Scientist: The target is a DUF1330 domain-containing protein from Pseudomonadota: MKGYLVLDFSITDFNVFKEYIEKIPQFIHQHGGKYIVQGVVPETMEGDWSPERLVILEFPSPEKAKAFLKDPDAQPLFAIRHDSTKSQLILLKDATRALQYYRDQPVT

The starting antibody Fv, numbered sequentially along each chain, is: VH: QVQLQESGAGLVKPSETLSLTCGVAGGSIEFKTWSWIRQPPGKGLEWIGEIYLLKIIVYNPSLKSRVTISVDTSKSQFSLKLSSVTAADTAVYYCARKSFTIKPSSYFAYWGQGTLVTVSS VL: DIQMTQSPSILSASVGDRVTITCRASQSVGNKLAWYQQKPGKAPTLVIYDATKLQSGVPSRFSGTESGTEFTLTISSLQPDDFATYYCQQDKSTPLTFGQGTKLEIK

Colleague: Every structure and outcome here is a computed prediction, with nothing measured in a lab.

Scientist: What is your verdict on the first step, heavy F100R?

Colleague: Unfavourable; predicted binding goes down. Heavy F100 only grazes target E22 and Q26, yet with arginine the complex cannot be placed reliably. A positive charge may sit poorly near target K23.

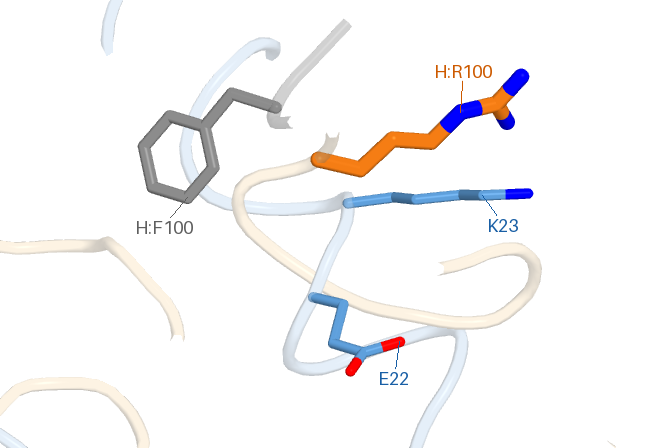
Heavy F100R is overlaid on the parent pose near target E22 and K23, with the old side chain gray, the new one orange and target residues blue. Here and below, any dashes link polar atoms that lie close in one sampled model; the text counts only contacts that most of the models share.

Scientist: Is light L96W worth pursuing?

Colleague: No, it is predicted to bind far worse. The leucine just brushes target K18, and the variant has no dependable pose. There may be too little room for tryptophan.

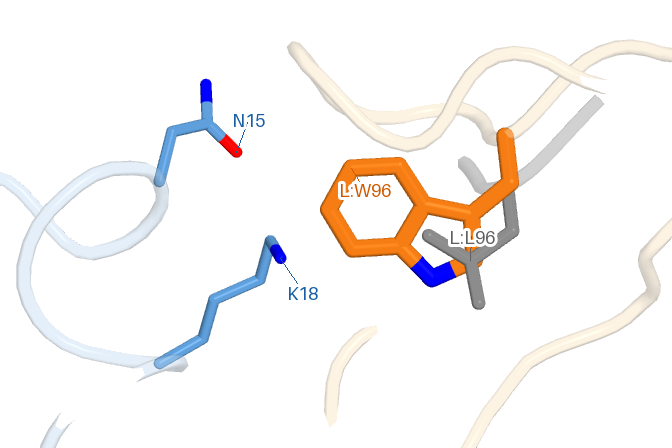
Light L96W is shown with target N15 and K18.

Scientist: Should heavy Y52R with heavy S106P count as a gain of binding?

Colleague: No, it shows a large predicted loss. Heavy Y52 lies against target F14, K18, I21 and E22, while heavy S106 skims E22 and K23. The variant's placement is uncertain; losing the ring or constraining the loop could be responsible.

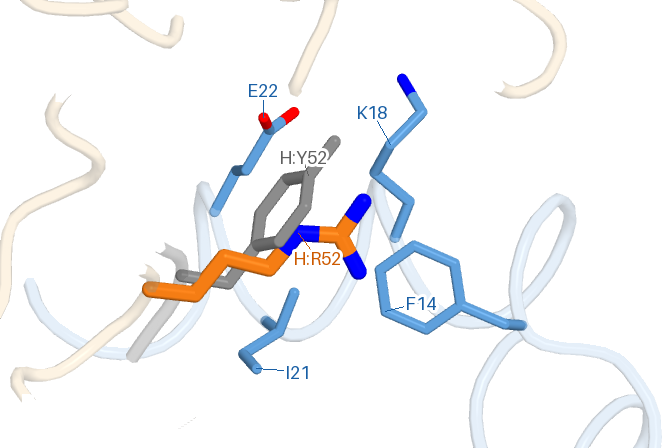
Heavy Y52R is overlaid on the parent pose beside target F14, K18, I21 and E22.

Scientist: Predict the consequence of heavy L53W with heavy P104T.

Colleague: Probably much stronger engagement, so this becomes the parent sequence. Heavy L53 touches target I21 and Y35; tryptophan spreads across P25, Y35 and Q38 and hydrogen-bonds to the I21 backbone. Heavy T104 makes a backbone hydrogen bond to target K23, where proline has no lasting contact. Heavy F31 also gains target P25 and H29, although heavy L54 loses F9 and G39. Either mutation could supply the benefit.

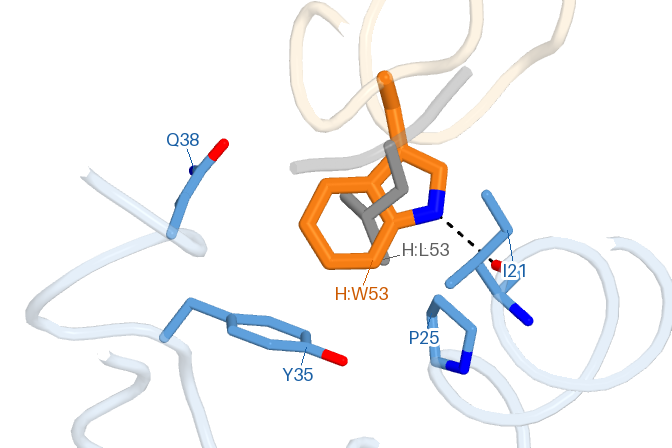
Heavy L53W is shown with target I21, P25, Y35 and Q38.

Scientist: Does heavy T33K leave affinity intact?

Colleague: No, predicted affinity drops sharply. The threonine lightly touches target E22. Lysine might seem a natural partner for that acid, but no credible pose emerges, perhaps because it is too long for the space.

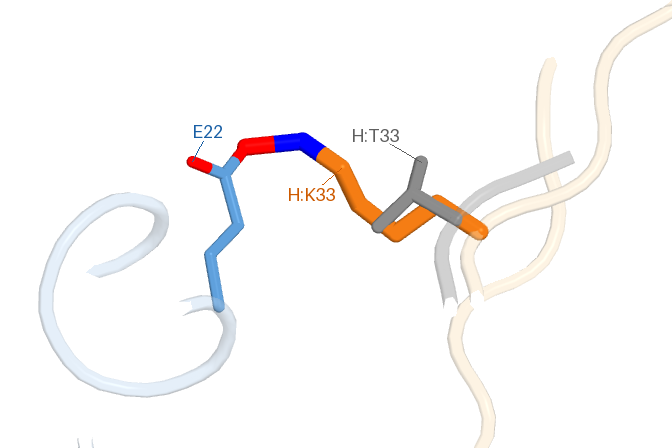
Heavy T33K is shown with target E22.

Scientist: If we make heavy Y52H and heavy S106K, do we lose affinity?

Colleague: Yes, expected affinity falls steeply, and the pose is unresolved. In this parent sequence, heavy S106 hydrogen-bonds to target E22. Lysine may crowd that spot, and the smaller, more polar histidine may cover the target helix less well than tyrosine.

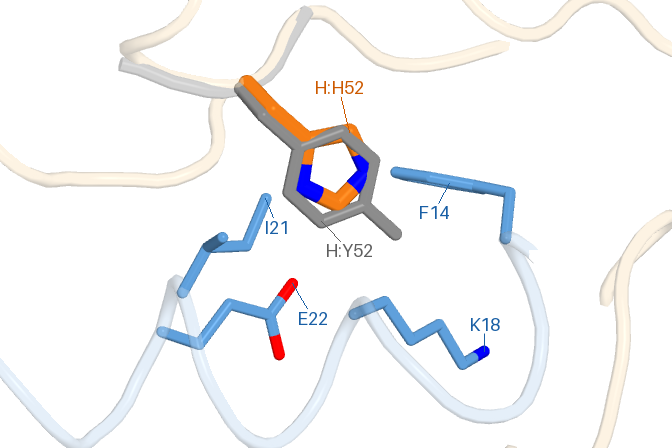
Heavy Y52H is shown with target F14, K18, I21 and E22.

Scientist: What verdict would you give heavy Y52D with light D91S?

Colleague: Very unfavourable; computed binding goes far down, with no reliable pose. The pair removes both the tyrosine ring and the salt bridge from light D91 to target K18. The new aspartate might also repel target E22.

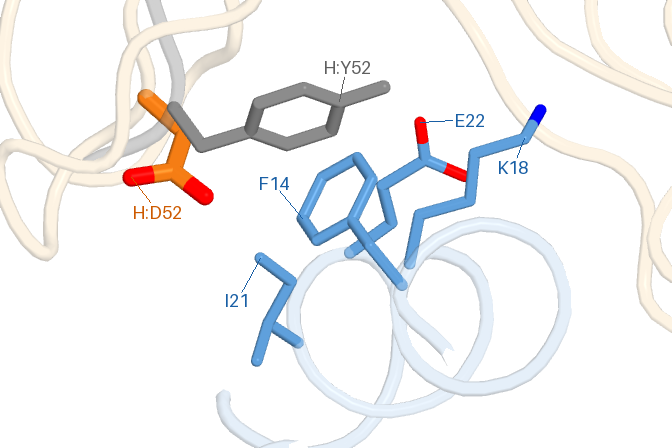
Heavy Y52D is overlaid on the parent pose beside target F14, K18, I21 and E22.

Scientist: Is light S93T worth pursuing?

Colleague: Not for binding; the prediction is about unchanged, so serine stays. Its hydrogen bond to target N15 becomes a faint touch with threonine, and heavy L54 loses target Q38. That hydrogen bond appears dispensable.

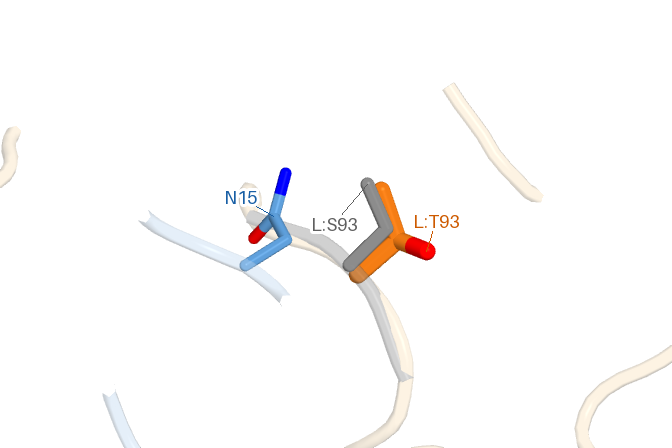
Light S93T is shown with target N15.

Scientist: Is heavy Y52T with heavy I56Y a gain-of-binding variant?

Colleague: No, it loses much of its modelled binding. Heavy I56 rests against target F14 and R53, sharing F14 with heavy Y52. No trustworthy pose results, suggesting that a ring at heavy 56 cannot replace the one removed.

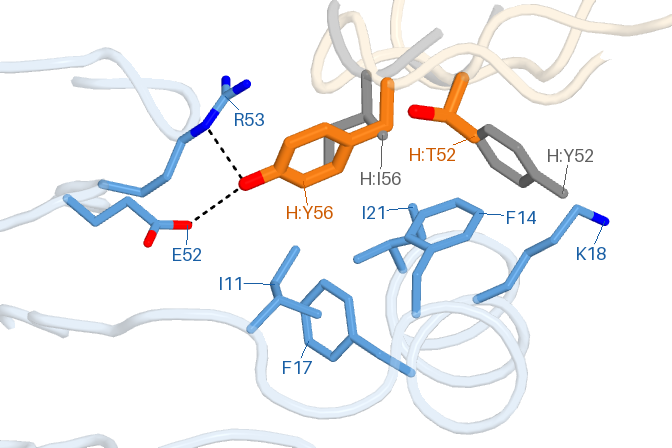
Heavy I56Y and Y52T are shown with target I11, F14, F17, K18, I21, E52 and R53.

Scientist: What do you predict for heavy I102M with light S93N?

Colleague: Probably stronger engagement, and both enter the parent sequence. Methionine keeps the isoleucine's packing against target Q26 and F27, and trades a backbone hydrogen bond to K23 for packing there. Light N93 likewise rests against target N15 in place of a hydrogen bond. Flexible methionine may fit the surface better, but this step does not separate the mutations.

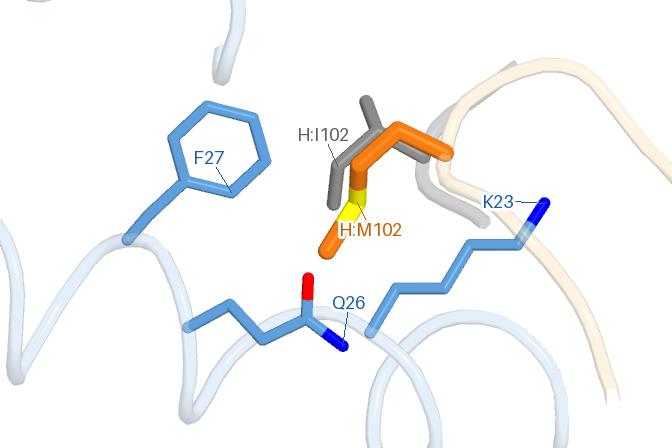
Heavy I102M is shown with target K23, Q26 and F27.

Scientist: Do heavy F31T and heavy Y52K leave affinity intact?

Colleague: No, predicted affinity drops greatly, leaving no dependable pose. Heavy F31 covers target P25, H29 and Y35, so two aromatic contact patches go at once. Threonine and lysine probably cannot supply such broad surfaces.

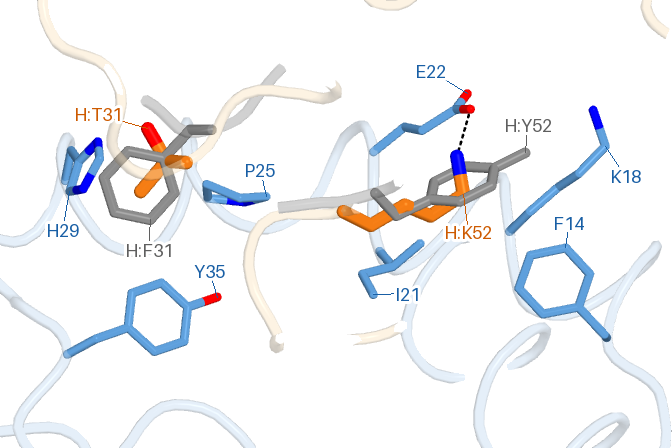
Heavy Y52K and F31T are shown with target F14, K18, I21, E22, P25, H29 and Y35.

Scientist: Do we lose affinity with heavy Y52R and light N93E?

Colleague: Yes, computed affinity falls a long way, and the arrangement is uncertain. Losing the tyrosine's packing is again plausible as a cause, though glutamate could also disturb the contact with target N15.

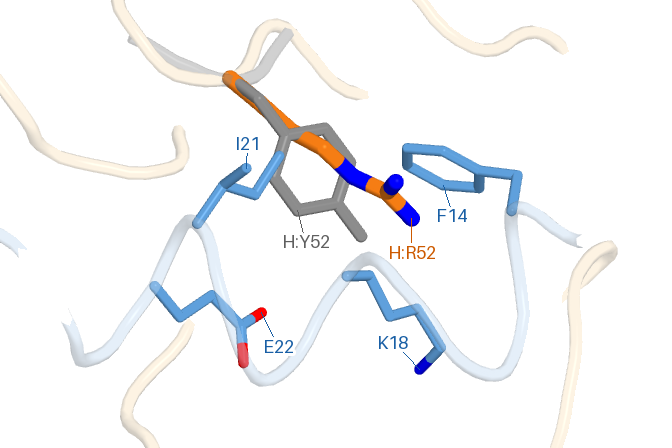
Heavy Y52R is overlaid on the parent pose beside target F14, K18, I21 and E22.

Scientist: Your verdict on heavy L54R with light L96I?

Colleague: Strongly unfavourable; predicted binding plunges, without a convincing pose. Heavy L54 sits against target I21 and Q38, where a long, charged side chain may fit badly. The light mutation, near target K18, is chemically milder but could contribute.

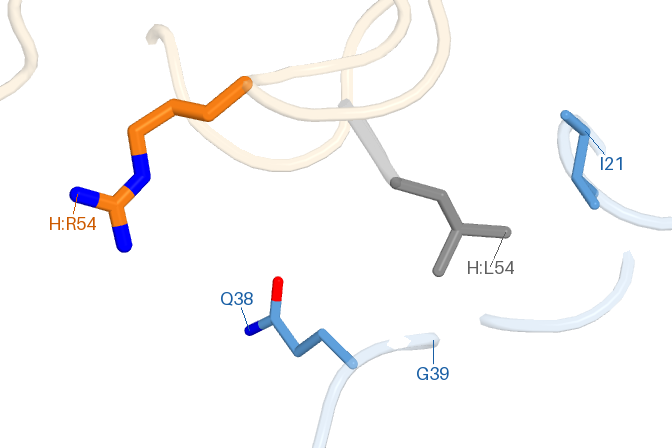
Heavy L54R is overlaid on the parent pose beside target I21, Q38 and G39.

Scientist: Is heavy W53P worth pursuing?

Colleague: Yes, it is predicted to bind better and becomes the parent sequence. Proline gives up the tryptophan's hydrogen bond and its contacts with target P25, Y35 and Q38, settling against I21 and E22. Meanwhile heavy F31 picks up target Q38, and heavy L54 picks up Y35. Proline may shape the loop so that these neighbours fill the vacated space.

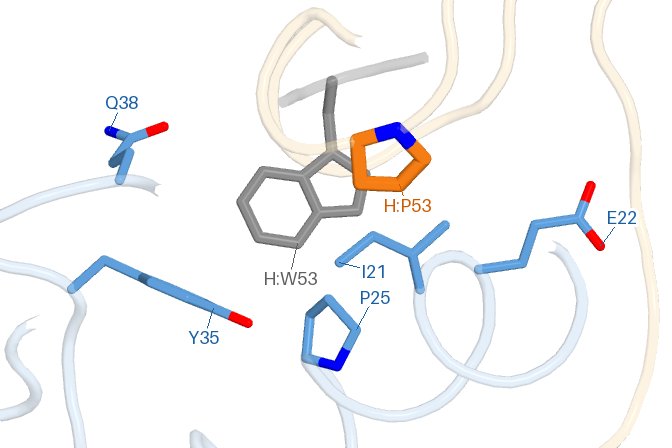
Heavy W53P is shown with target I21, E22, P25, Y35 and Q38.

Scientist: Should heavy L54F with heavy T101N be considered a gain of binding?

Colleague: No, it loses predicted binding. Phenylalanine keeps target I21 and Y35, drops Q38 and adds Y20 and I24. Heavy 101 only grazes target K23 either way. Heavy P53 and I56 even gain packing, so the contacts do not explain the loss.

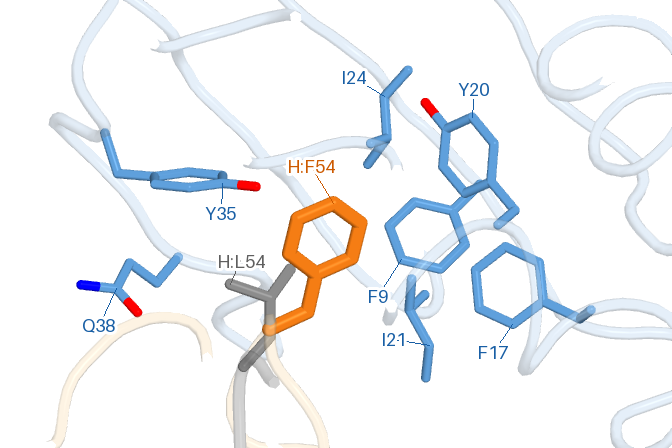
Heavy L54F is shown with target F9, F17, Y20, I21, I24, Y35 and Q38.

Scientist: Predict the consequence of heavy T33Y with heavy Y52W.

Colleague: Probably much weaker engagement. Heavy T33 hydrogen-bonds to target E22 in the parent sequence; tyrosine instead leans on that residue and bonds to its backbone. Heavy W52 keeps target F14, K18 and I21 but exchanges E22 for F17. Heavy F31 loses target P25 and H29, and heavy P53 loses E22, suggesting that the added bulk displaces neighbours.

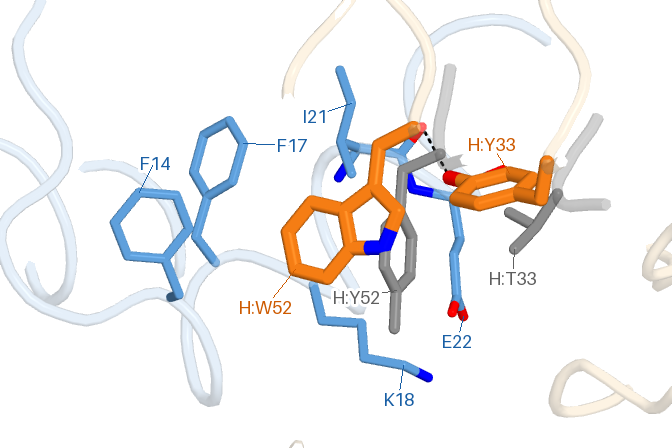
Heavy Y52W and T33Y are shown with target F14, F17, K18, I21 and E22.

Scientist: Which design is best overall?

Colleague: The one carrying heavy L53P, I102M and P104T with light S93N, predicted to bind far better than the start: VH: QVQLQESGAGLVKPSETLSLTCGVAGGSIEFKTWSWIRQPPGKGLEWIGEIYPLKIIVYNPSLKSRVTISVDTSKSQFSLKLSSVTAADTAVYYCARKSFTMKTSSYFAYWGQGTLVTVSS VL: DIQMTQSPSILSASVGDRVTITCRASQSVGNKLAWYQQKPGKAPTLVIYDATKLQSGVPSRFSGTESGTEFTLTISSLQPDDFATYYCQQDKNTPLTFGQGTKLEIK

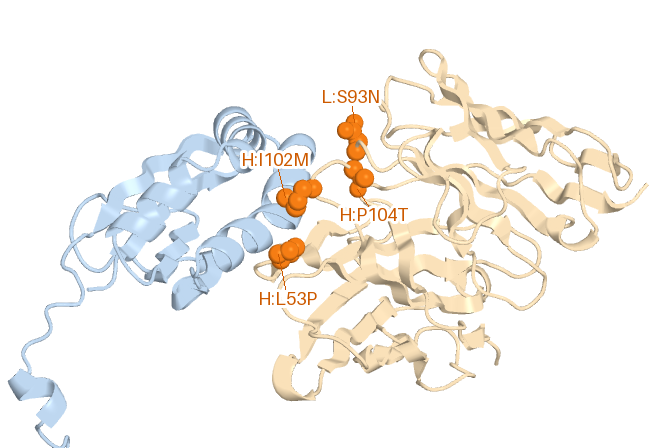
The final complex shows the target in pale blue and the binder in pale orange, with side chains that differ from the start as orange spheres.

Scientist: What does this target want from a binder?

Colleague: The predictions favour aromatic and nonpolar cover: heavy Y52 over target F14, K18, I21 and E22, heavy F31 over P25, H29, Y35 and Q38, and heavy L54 and I56 against I21 and F14 respectively. They prefer proline to tryptophan at heavy 53. Heavy M102 and T104 meet target K23, though each arrives with a second mutation.

Polar partners complete the modelled site. Target E22 takes hydrogen bonds from the small heavy T33 and S106 and a salt bridge from heavy K98. Light D91 and K32 pair with target K18 and E19, while light 93 appears tolerant of modest, neutral polar residues.

The predictions argue against positive charge at heavy 33 or 100 and tryptophan at light 96. Every variant replacing heavy Y52 or L54 also fares worse, always alongside another mutation, so keeping both is the cautious choice.